User: The target is a histidine kinase from Thermodesulfobacteriota: MDLFQLREQFSRDGILMCFNGPFSHSIIEEIGIAIRNHLAAENIARMAVQDVFAVYIEMTQNARNYLTRRDISPAEAGSATIVIARRDEFYSVTSGNVILNDDVEQLRTRIDHIKAQAPDELKKLIRQQLRAEVQPGAMGAGIGLMEMAKRASGRLEYSVRPVDGRHSFFTLTAHI

The starting design is a 64-residue minibinder: RPRSFVADILRALYRYARRRGLDDDIEIYFDDDGTVLIIFPGGWFLYFRGSASDVEDFLRRLRR

This is the structural model for those sequences.
């Protein structure tokens, strides 16, 4: 690995933070607190800070929950990546993790459906999902992607890259 | 003193690596502009852009 070229590339890409490793609860929490404090100190609009932080939480929780549910080891092969970048006054939050090939088409269909929604329709879908829950305060009840899309003003991007006969690498980017 | 986010993240990662016996293979690189790169065994890494005070706070916390 050419360390100088890596650092130059990260700087050119506006990367503020990039973590590749296990998404344990404690690691995600400490990074999240640090990001929130760092962004608040940067004299950035408070709503942008809240949106970046919320998307970071949703993305890391989605990756962690998926890997756990599919019993994909959090070791080296099951590690995930989270990146926060800034360009001018805009931010992007990107996550990546391994997914099973069997899950690819369902994931594409769900994300494409959410991306196709106008902002008002997206708000309705979120409200409907919350009404379907017994306790409105229950977090993560299937609304994570819709919430990210709302905070990114519908600017979600994703990619899926085949890795082997059972696995693909899924990447999700929210532009804030 | 505000908490350096560098030191907080490093503490969590160091604790995690130590529990797995990986703490003696960690590489840490700093630039004068506050950029930090931490490389762990197994391809794990943390990159972030800090400040000179973040670097100073980080170095101080390591000595504890």
């Amino acid at each position: 690995m050419d360390l100088f070229q890596l650092r130059e590339q990260f700087s050119r890409d506006g990367i503020l933070m990039c973590f590749n490793g296990p998404f344990s609860h404690s690691i995600i929490e400490e990074i999240g607190i640090a990001i929130r404090n760092h962004l608040a100190a940067e004299n950035i609009a408070r709503m942008a800070v809240q949106d970046v932080f919320a998307v970071y939480i949703e993305m890391t929780q989605n990756a962690r929950n998926y890997l756990t549910r599919r019993d994909i080891s959090p070791a080296e092969a099951g590690s995930a990546t989270i990146v926060i970048a800034r360009r001018d006054e805009f931010y992007s939050v990107t996550s990546g993790n391994v997914i099973l090939n069997d899950d690819v088409e369902q994931l594409r269909t769900r994300i494409d459906h959410i991306k196709a929604q106008a902002p008002d329709e997206l708000k309705k879908l979120i409200r409907q999902q919350l009404r379907a829950e017994v306790q409105p305060g229950a977090m993560g009840a299937g609304i994570g992607l819709m919430e990210m899309a709302k905070r990114a003003s519908g600017r979600l991007e994703y990619s899926v890259r085949p890795v082997d006969g059972r696995h693909s690498f899924f990447t999700l980017t929210a532009h804030i | 003193r505000p908490r350096s986010f560098v030191a907080d993240i490093l503490r969590a990662l160091y604790r995690y690596a130590r529990r797995r016996g990986l703490d003696d293979d960690i590489e840490i690189y700093f630039d004068d502009d506050g950029t930090v790169l931490i490389i762990f065994p197994g391809g794990w890494f943390l990159y972030f852009r800090g400040s000179a005070s973040d670097v100073e706070d980080f170095l101080r916390r390591l000595r504890r």

Where does it sit?

Reply: The binder's third strand pairs with the target strand running from Leu16 to Gly21. Its first helix lies along the target helix bearing Ile27, Glu30 and Ala34, and its first two strands reach target Leu3 and Arg7. All structures and binding outcomes here are computed, not measured. Each round changes the parent sequence, meaning the best design so far.

User: What does F5H+I9A+D32E do?

Reply: Computed binding goes up, and this becomes the parent sequence. Binder His5 rests on target Ile33 and Ala34, where phenylalanine met Ala34 and His38. The smaller binder Ala9 keeps target Ile31 and trades Ala34 for Glu30, perhaps making room for binder Phe48, which now reaches target Ala34 and Ile35. Binder Trp44 gains a hydrogen bond to target Ser79, while position 32 stays off the interface. No single change can take the credit.

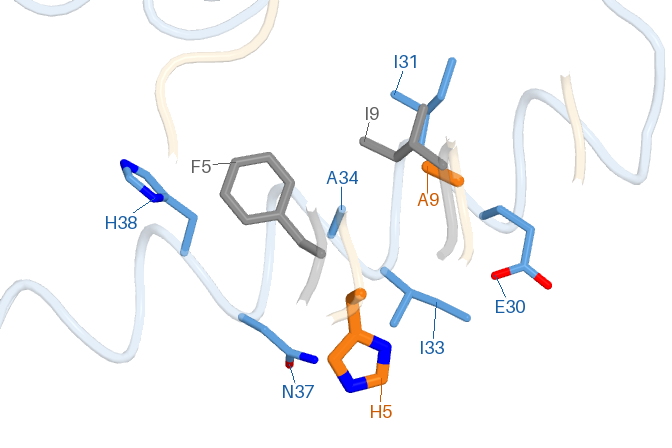
F5H and I9A near target Ile31, Ile33 and Ala34, with old side chains gray, new ones orange and target residues blue. The close-ups each come from a single predicted structure, whose polar contacts are dashed; the text follows the consensus of the predictions, so the two can differ.

User: And H5M+F45T+Y47W?

Reply: Predicted affinity is far lower, with no reliable placement of the binder. In the parent sequence, Phe45 covers target Cys18 and Asn20, and Tyr47 covers target Phe10 and Ile15. Shrinking one ring position while enlarging the other may spoil the fit along the paired strands.

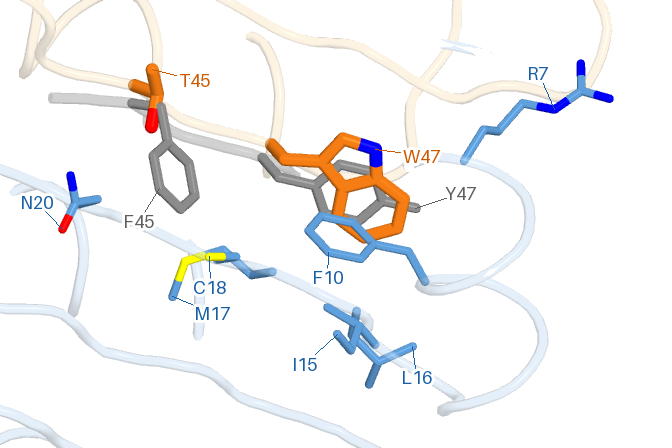
Y47W and F45T beside target Phe10, Ile15, Cys18 and Asn20.

User: What about Y47R alone?

Reply: It is a much poorer predicted binder, and its position on the target is uncertain. Flexible, charged arginine probably cannot replace a flat ring against the nonpolar target Phe10 and Ile15.

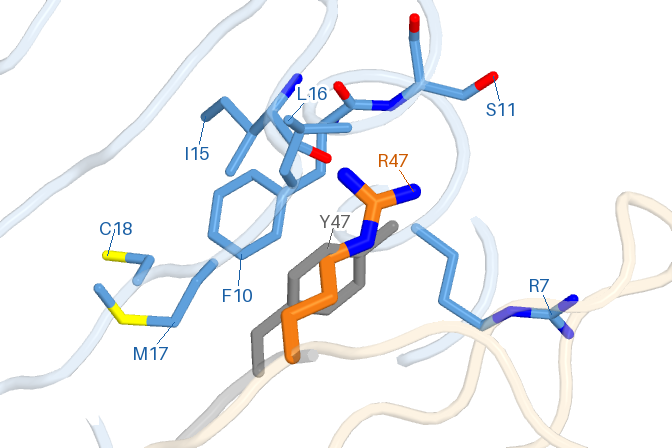
Y47R, laid onto the parent's pose, near target Phe10 and Ile15.

User: How does H5F fare?

Reply: Computed binding goes down. The restored phenylalanine keeps target Ala34 but loses Ile33, and binder Phe48 loses target Ile35. This isolates histidine as the preferred residue of the two, possibly because its smaller ring fits better against the target helix.

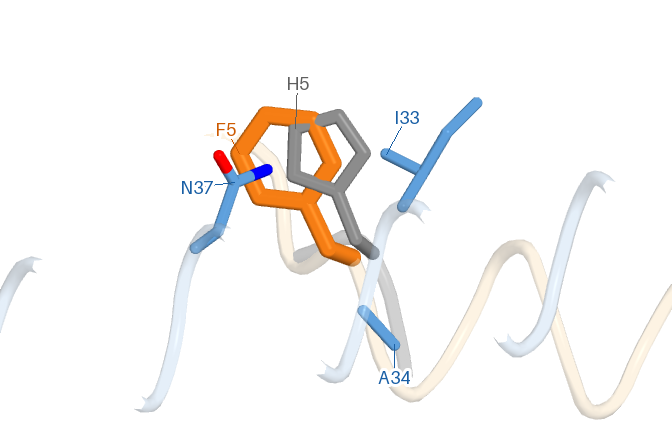
H5F beside target Ile33, Ala34 and Asn37.

User: What happens with W44S?

Reply: The change is predicted to be very harmful. Binder Trp44 lies over target Gly21 and Pro22 and hydrogen-bonds to Ser79, whereas serine only grazes target Asn20 through Pro22. A broad ring seems necessary to cover this stretch, where glycine offers no side chain.

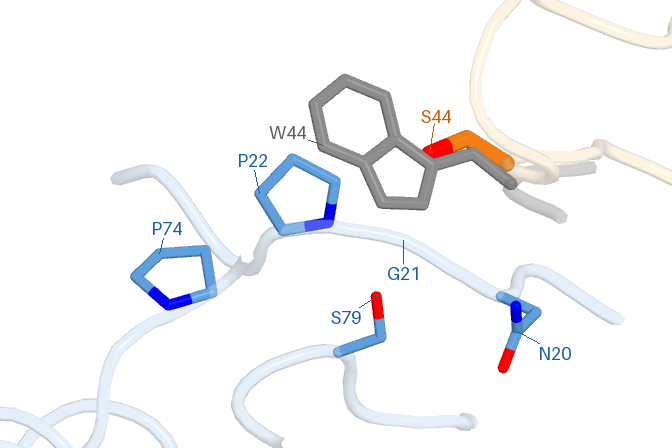
W44S near target Gly21, Pro22 and Ser79.

User: And L13Y?

Reply: Predicted affinity is much lower, and no dependable complex emerges. Binder Leu13 nestles against target Phe19 and Ile27, a greasy spot that likely has no room for a longer side chain tipped with a hydroxyl.

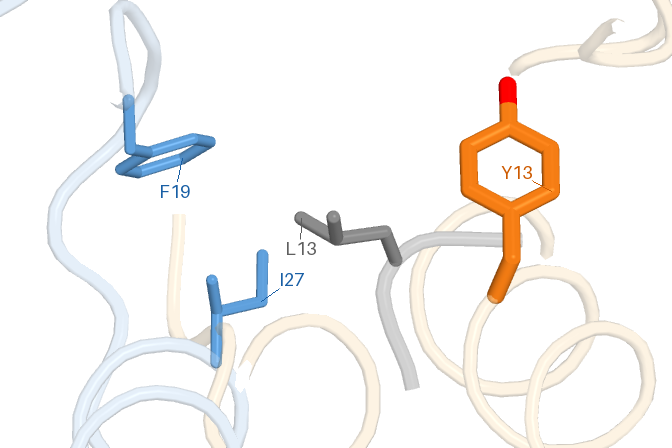
L13Y, laid onto the parent's pose, beside target Phe19 and Ile27.

User: What comes of D8L+F45L+Y47Q?

Reply: Computed binding goes down sharply, leaving the new contacts unclear. Binder Asp8 sits near the like-charged target Glu30, but any relief from removing that charge is presumably outweighed by losing the rings at binder positions 45 and 47.

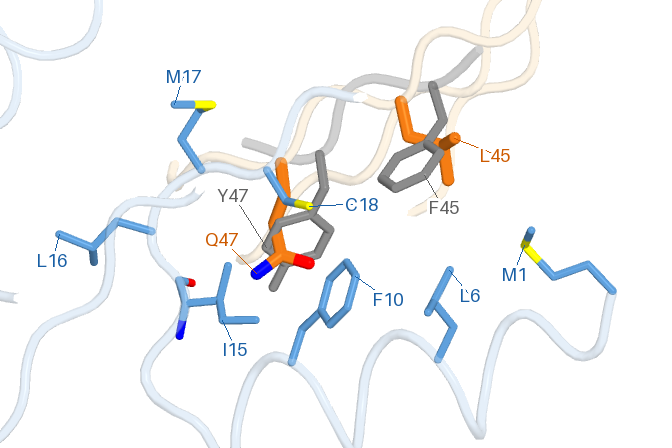
F45L and Y47Q, laid onto the parent's pose, near target Phe10, Ile15 and Cys18.

User: How about Y16F+L46A+Y47F?

Reply: This is a poorer predicted binder. Binder Phe47 keeps tyrosine's contacts, and Phe16 stays on target Pro22 while swapping Ser24 for Ile27. Binder Ala46, however, gives up leucine's packing against target Met17 and Phe19, making it the likeliest cause. Binder Trp44 also loses its hydrogen bond, and Phe48 its hold on the target helix.

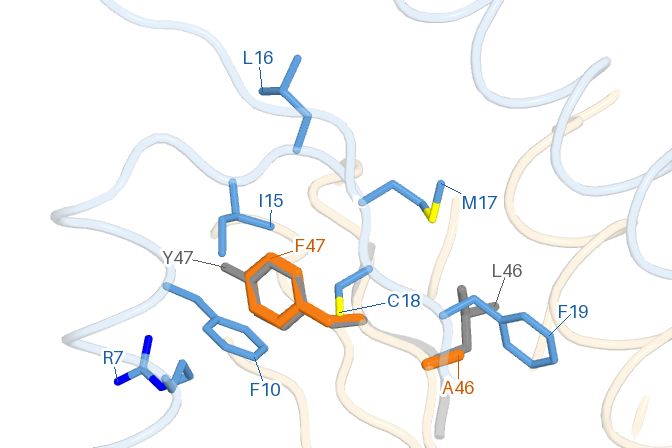
Y47F and L46A near target Phe10, Ile15, Met17 and Phe19.

User: What does W44Q+R49F do?

Reply: Predicted affinity is far lower, and the binder has no clear seat. The round removes the binder's ring over target Gly21 and Pro22, along with an arginine that hydrogen-bonds to target Ser11 and leans on Leu16. Given W44S, losing tryptophan may be enough.

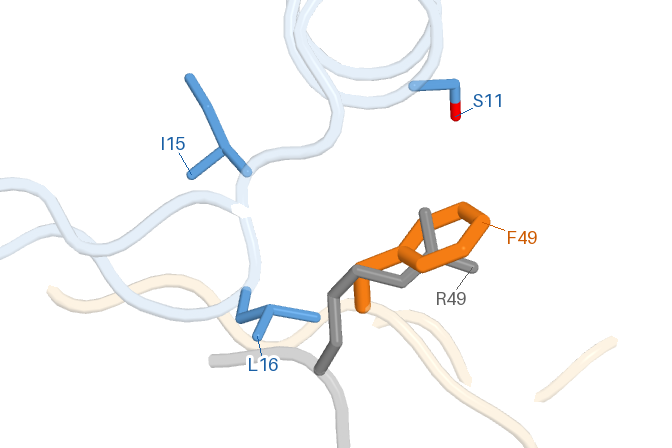
R49F beside target Ser11, Ile15 and Leu16.

User: And A12L+Y29W+L37D?

Reply: The combination is predicted to be very harmful, with no trustworthy arrangement of the chains. Binder Tyr29 and Leu37 both touch target Leu3, so aspartate would put a charge into a nonpolar contact. Added bulk at binder positions 12 and 29 could also contribute.

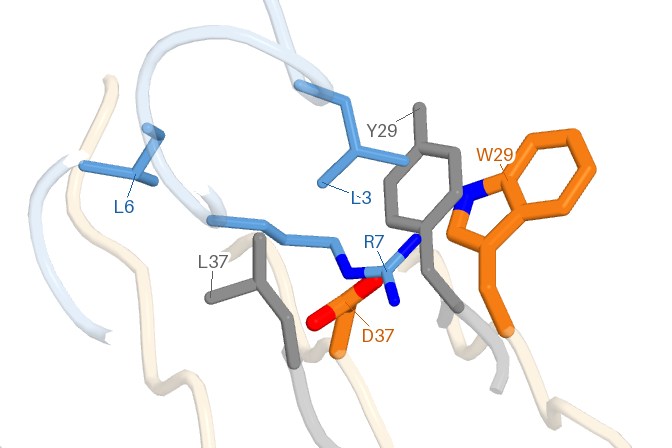
L37D and Y29W, laid onto the parent's pose, near target Leu3 and Arg7.

User: What about F48M?

Reply: Predicted affinity is higher, so Met48 enters the parent sequence. It retains target Met17, Ala34 and Ile35, while target His38 passes to binder Arg49, which lets go of target Leu16. Binder Leu46 gains target Ile31. Flexible methionine may settle between the target's strand and helix more easily than a rigid ring.

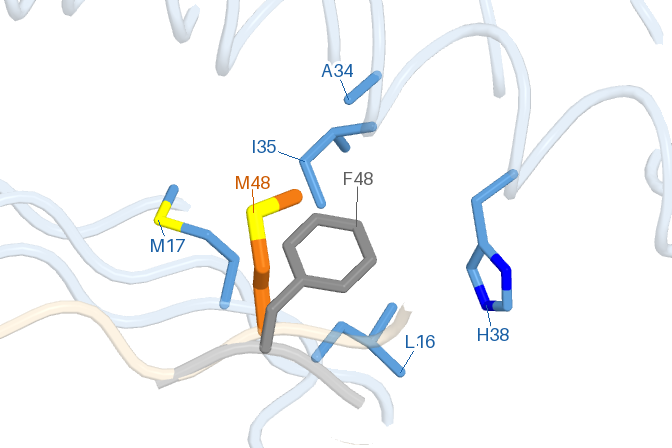
F48M among target Met17, Ala34, Ile35 and His38.

User: How does R3P+D8N+D25G+Y47F turn out?

Reply: It is a better predicted binder, and all four changes carry forward. Binder Asn8 touches target Glu30 without aspartate's repulsion, a plausible benefit, although Pro3 forfeits arginine's salt bridge to the same residue. Binder Gly25 makes no lasting contact, and Phe47 sits as tyrosine did. Binder Arg49 returns from target His38 to Leu16, and binder Leu46 loses target Ile31. The individual contributions are unresolved.

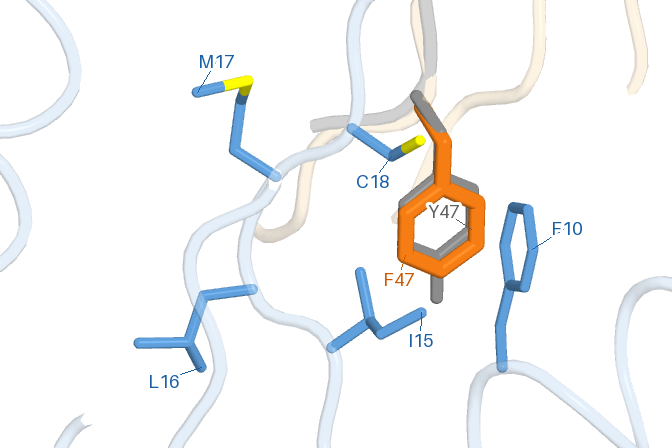
Y47F beside target Phe10, Ile15 and Cys18.

User: And N8P+F47L?

Reply: Computed binding goes down steeply, without a credible docked structure. Proline probably disrupts the binder helix facing target Glu30, and leucine may cover target Phe10 and Ile15 less well than a ring.

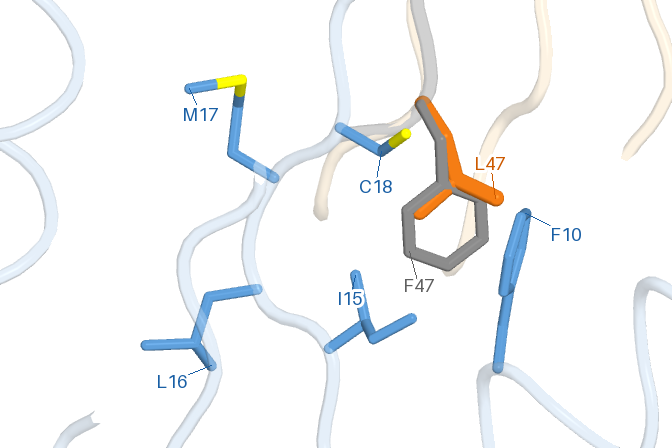
F47L near target Phe10 and Ile15.

User: What happens with H5N+W44H+F45N+F47L?

Reply: This is a far poorer predicted binder, and its placement is unsettled. Three aromatic residues on the binder's pairing strand shrink together, likely stripping away packing around target Phe10, Cys18 and Pro22. Binder His5, which hydrogen-bonds to target Glu30, is replaced too.

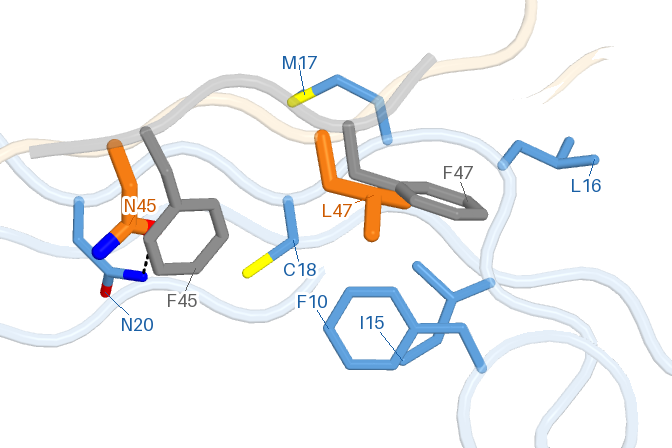
F47L and F45N near target Phe10, Ile15, Cys18 and Asn20.

User: What about D31E+F47Y?

Reply: Computed binding goes up, and both changes join the parent sequence. Binder Glu31 keeps the salt bridge to target Arg7, Tyr47 keeps phenylalanine's contacts, and binder Tyr16 gains target Ile27. Glutamate's longer reach might help, but such similar contacts do not really explain the gain.

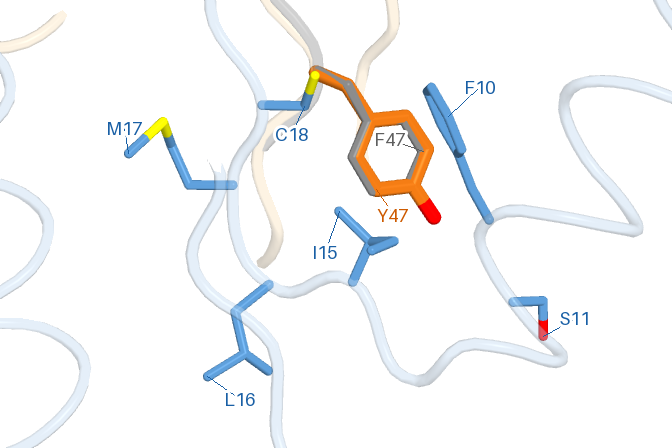
F47Y beside target Phe10, Ser11 and Ile15.

User: And I39L?

Reply: Predicted affinity is far lower. Binder Ile39 only brushes target Leu3, and leucine makes no stable contact. Farther away, binder His5 loses target Glu30 and binder Met48 loses target Ile35, despite new packing elsewhere. The local contacts do not account for so large a drop; the different branching may shift the binder's own core.

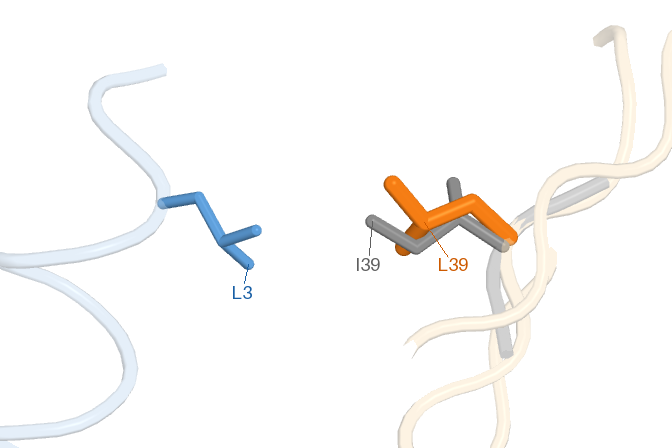
I39L near target Leu3.

User: How does I26V+E31F fare?

Reply: The pair is predicted to be harmless but brings no gain, so the parent sequence stays. Binder Phe31 replaces the salt bridge with packing against target Leu3 and Arg7, apparently an even trade. Binder position 26 remains off the interface.

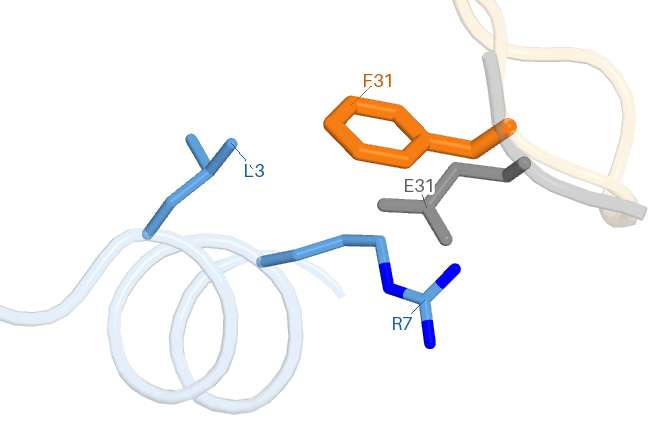
E31F beside target Leu3 and Arg7.

User: What does N8L+A12K+L13T do?

Reply: Computed binding goes down. Binder Lys12 forms a salt bridge with target Glu30, but Leu8 lacks asparagine's hydrogen bond to that residue. Binder Thr13 keeps only target Phe19, losing Pro22 and Ile27. The new charge pair seemingly cannot repay those losses.

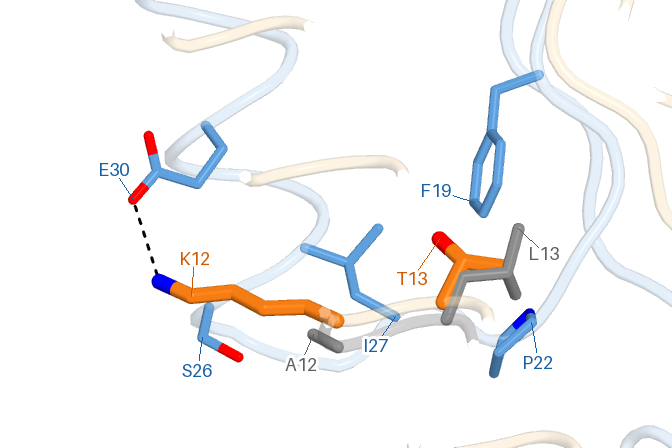
A12K and L13T near target Phe19, Ile27 and Glu30.

User: And A9R+W44Q+L46W+Y47M?

Reply: It is a much poorer predicted binder, with no well-defined complex. Binder Ala9 faces target Ile31, and Leu46 faces target Met17 and Phe19, so large replacements probably crowd both spots. The rings at binder positions 44 and 47 disappear as well.

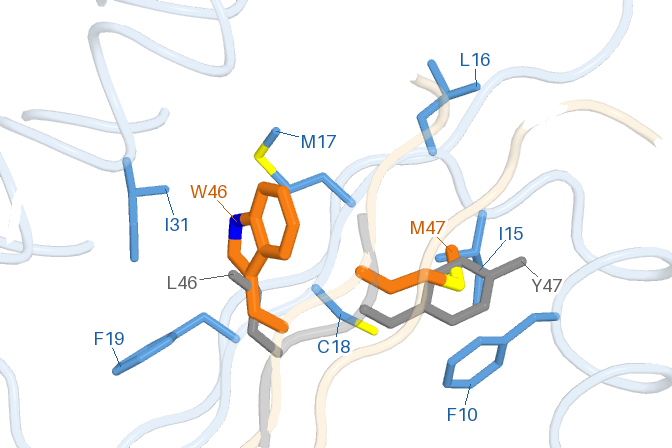
Y47M and L46W near target Phe10, Ile15, Met17 and Phe19.

User: Which design comes out best overall?

Reply: The one from the D31E+F47Y round, a far better predicted binder than the start. It carries R3P+F5H+D8N+I9A+D25G+D31E+D32E+F48M, and its interface is modelled with confidence.

Its sequence is: RPPSHVANALRALYRYARRRGLDDGIEIYFEEDGTVLIIFPGGWFLYMRGSASDVEDFLRRLRR

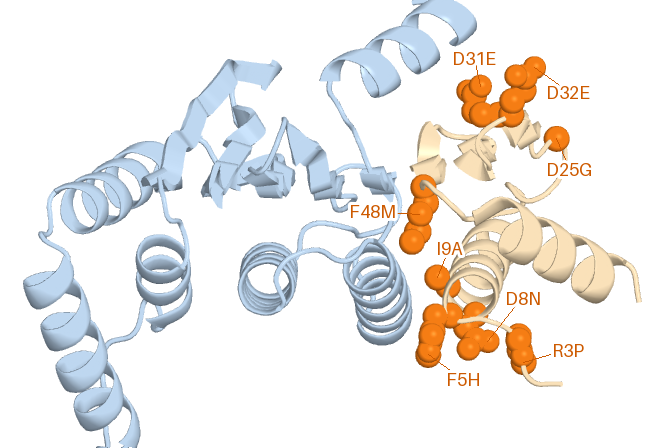
The whole final complex, with the target pale blue, the binder pale orange and side chains that differ from the start as orange spheres.

User: So what does this target want from a binder?

Reply: The predictions favor a strand that pairs with the backbone of target Leu16, Cys18 and Asn20 and carries large, mostly nonpolar side chains. On the binder, that means tryptophan at 44 over target Gly21 and Pro22, tyrosine or phenylalanine at 47 against target Phe10 and Ile15, and methionine at 48. Binder Phe45 and Leu46 look worth keeping, though they are only changed in combinations.

On the binder helix, they favor histidine at 5 and leucine at 13, the latter against target Phe19 and Ile27. A small residue at 9 and a neutral hydrogen-bond donor at 8, facing target Glu30, have support only from grouped changes. Binder position 31 can meet target Arg7 through either charge or packing.

They disfavor removing the strand's rings at 44 and 47, putting charge against nonpolar patches and enlarging binder Leu13. They also favor leaving binder Ile39 alone, even though it hardly meets the target.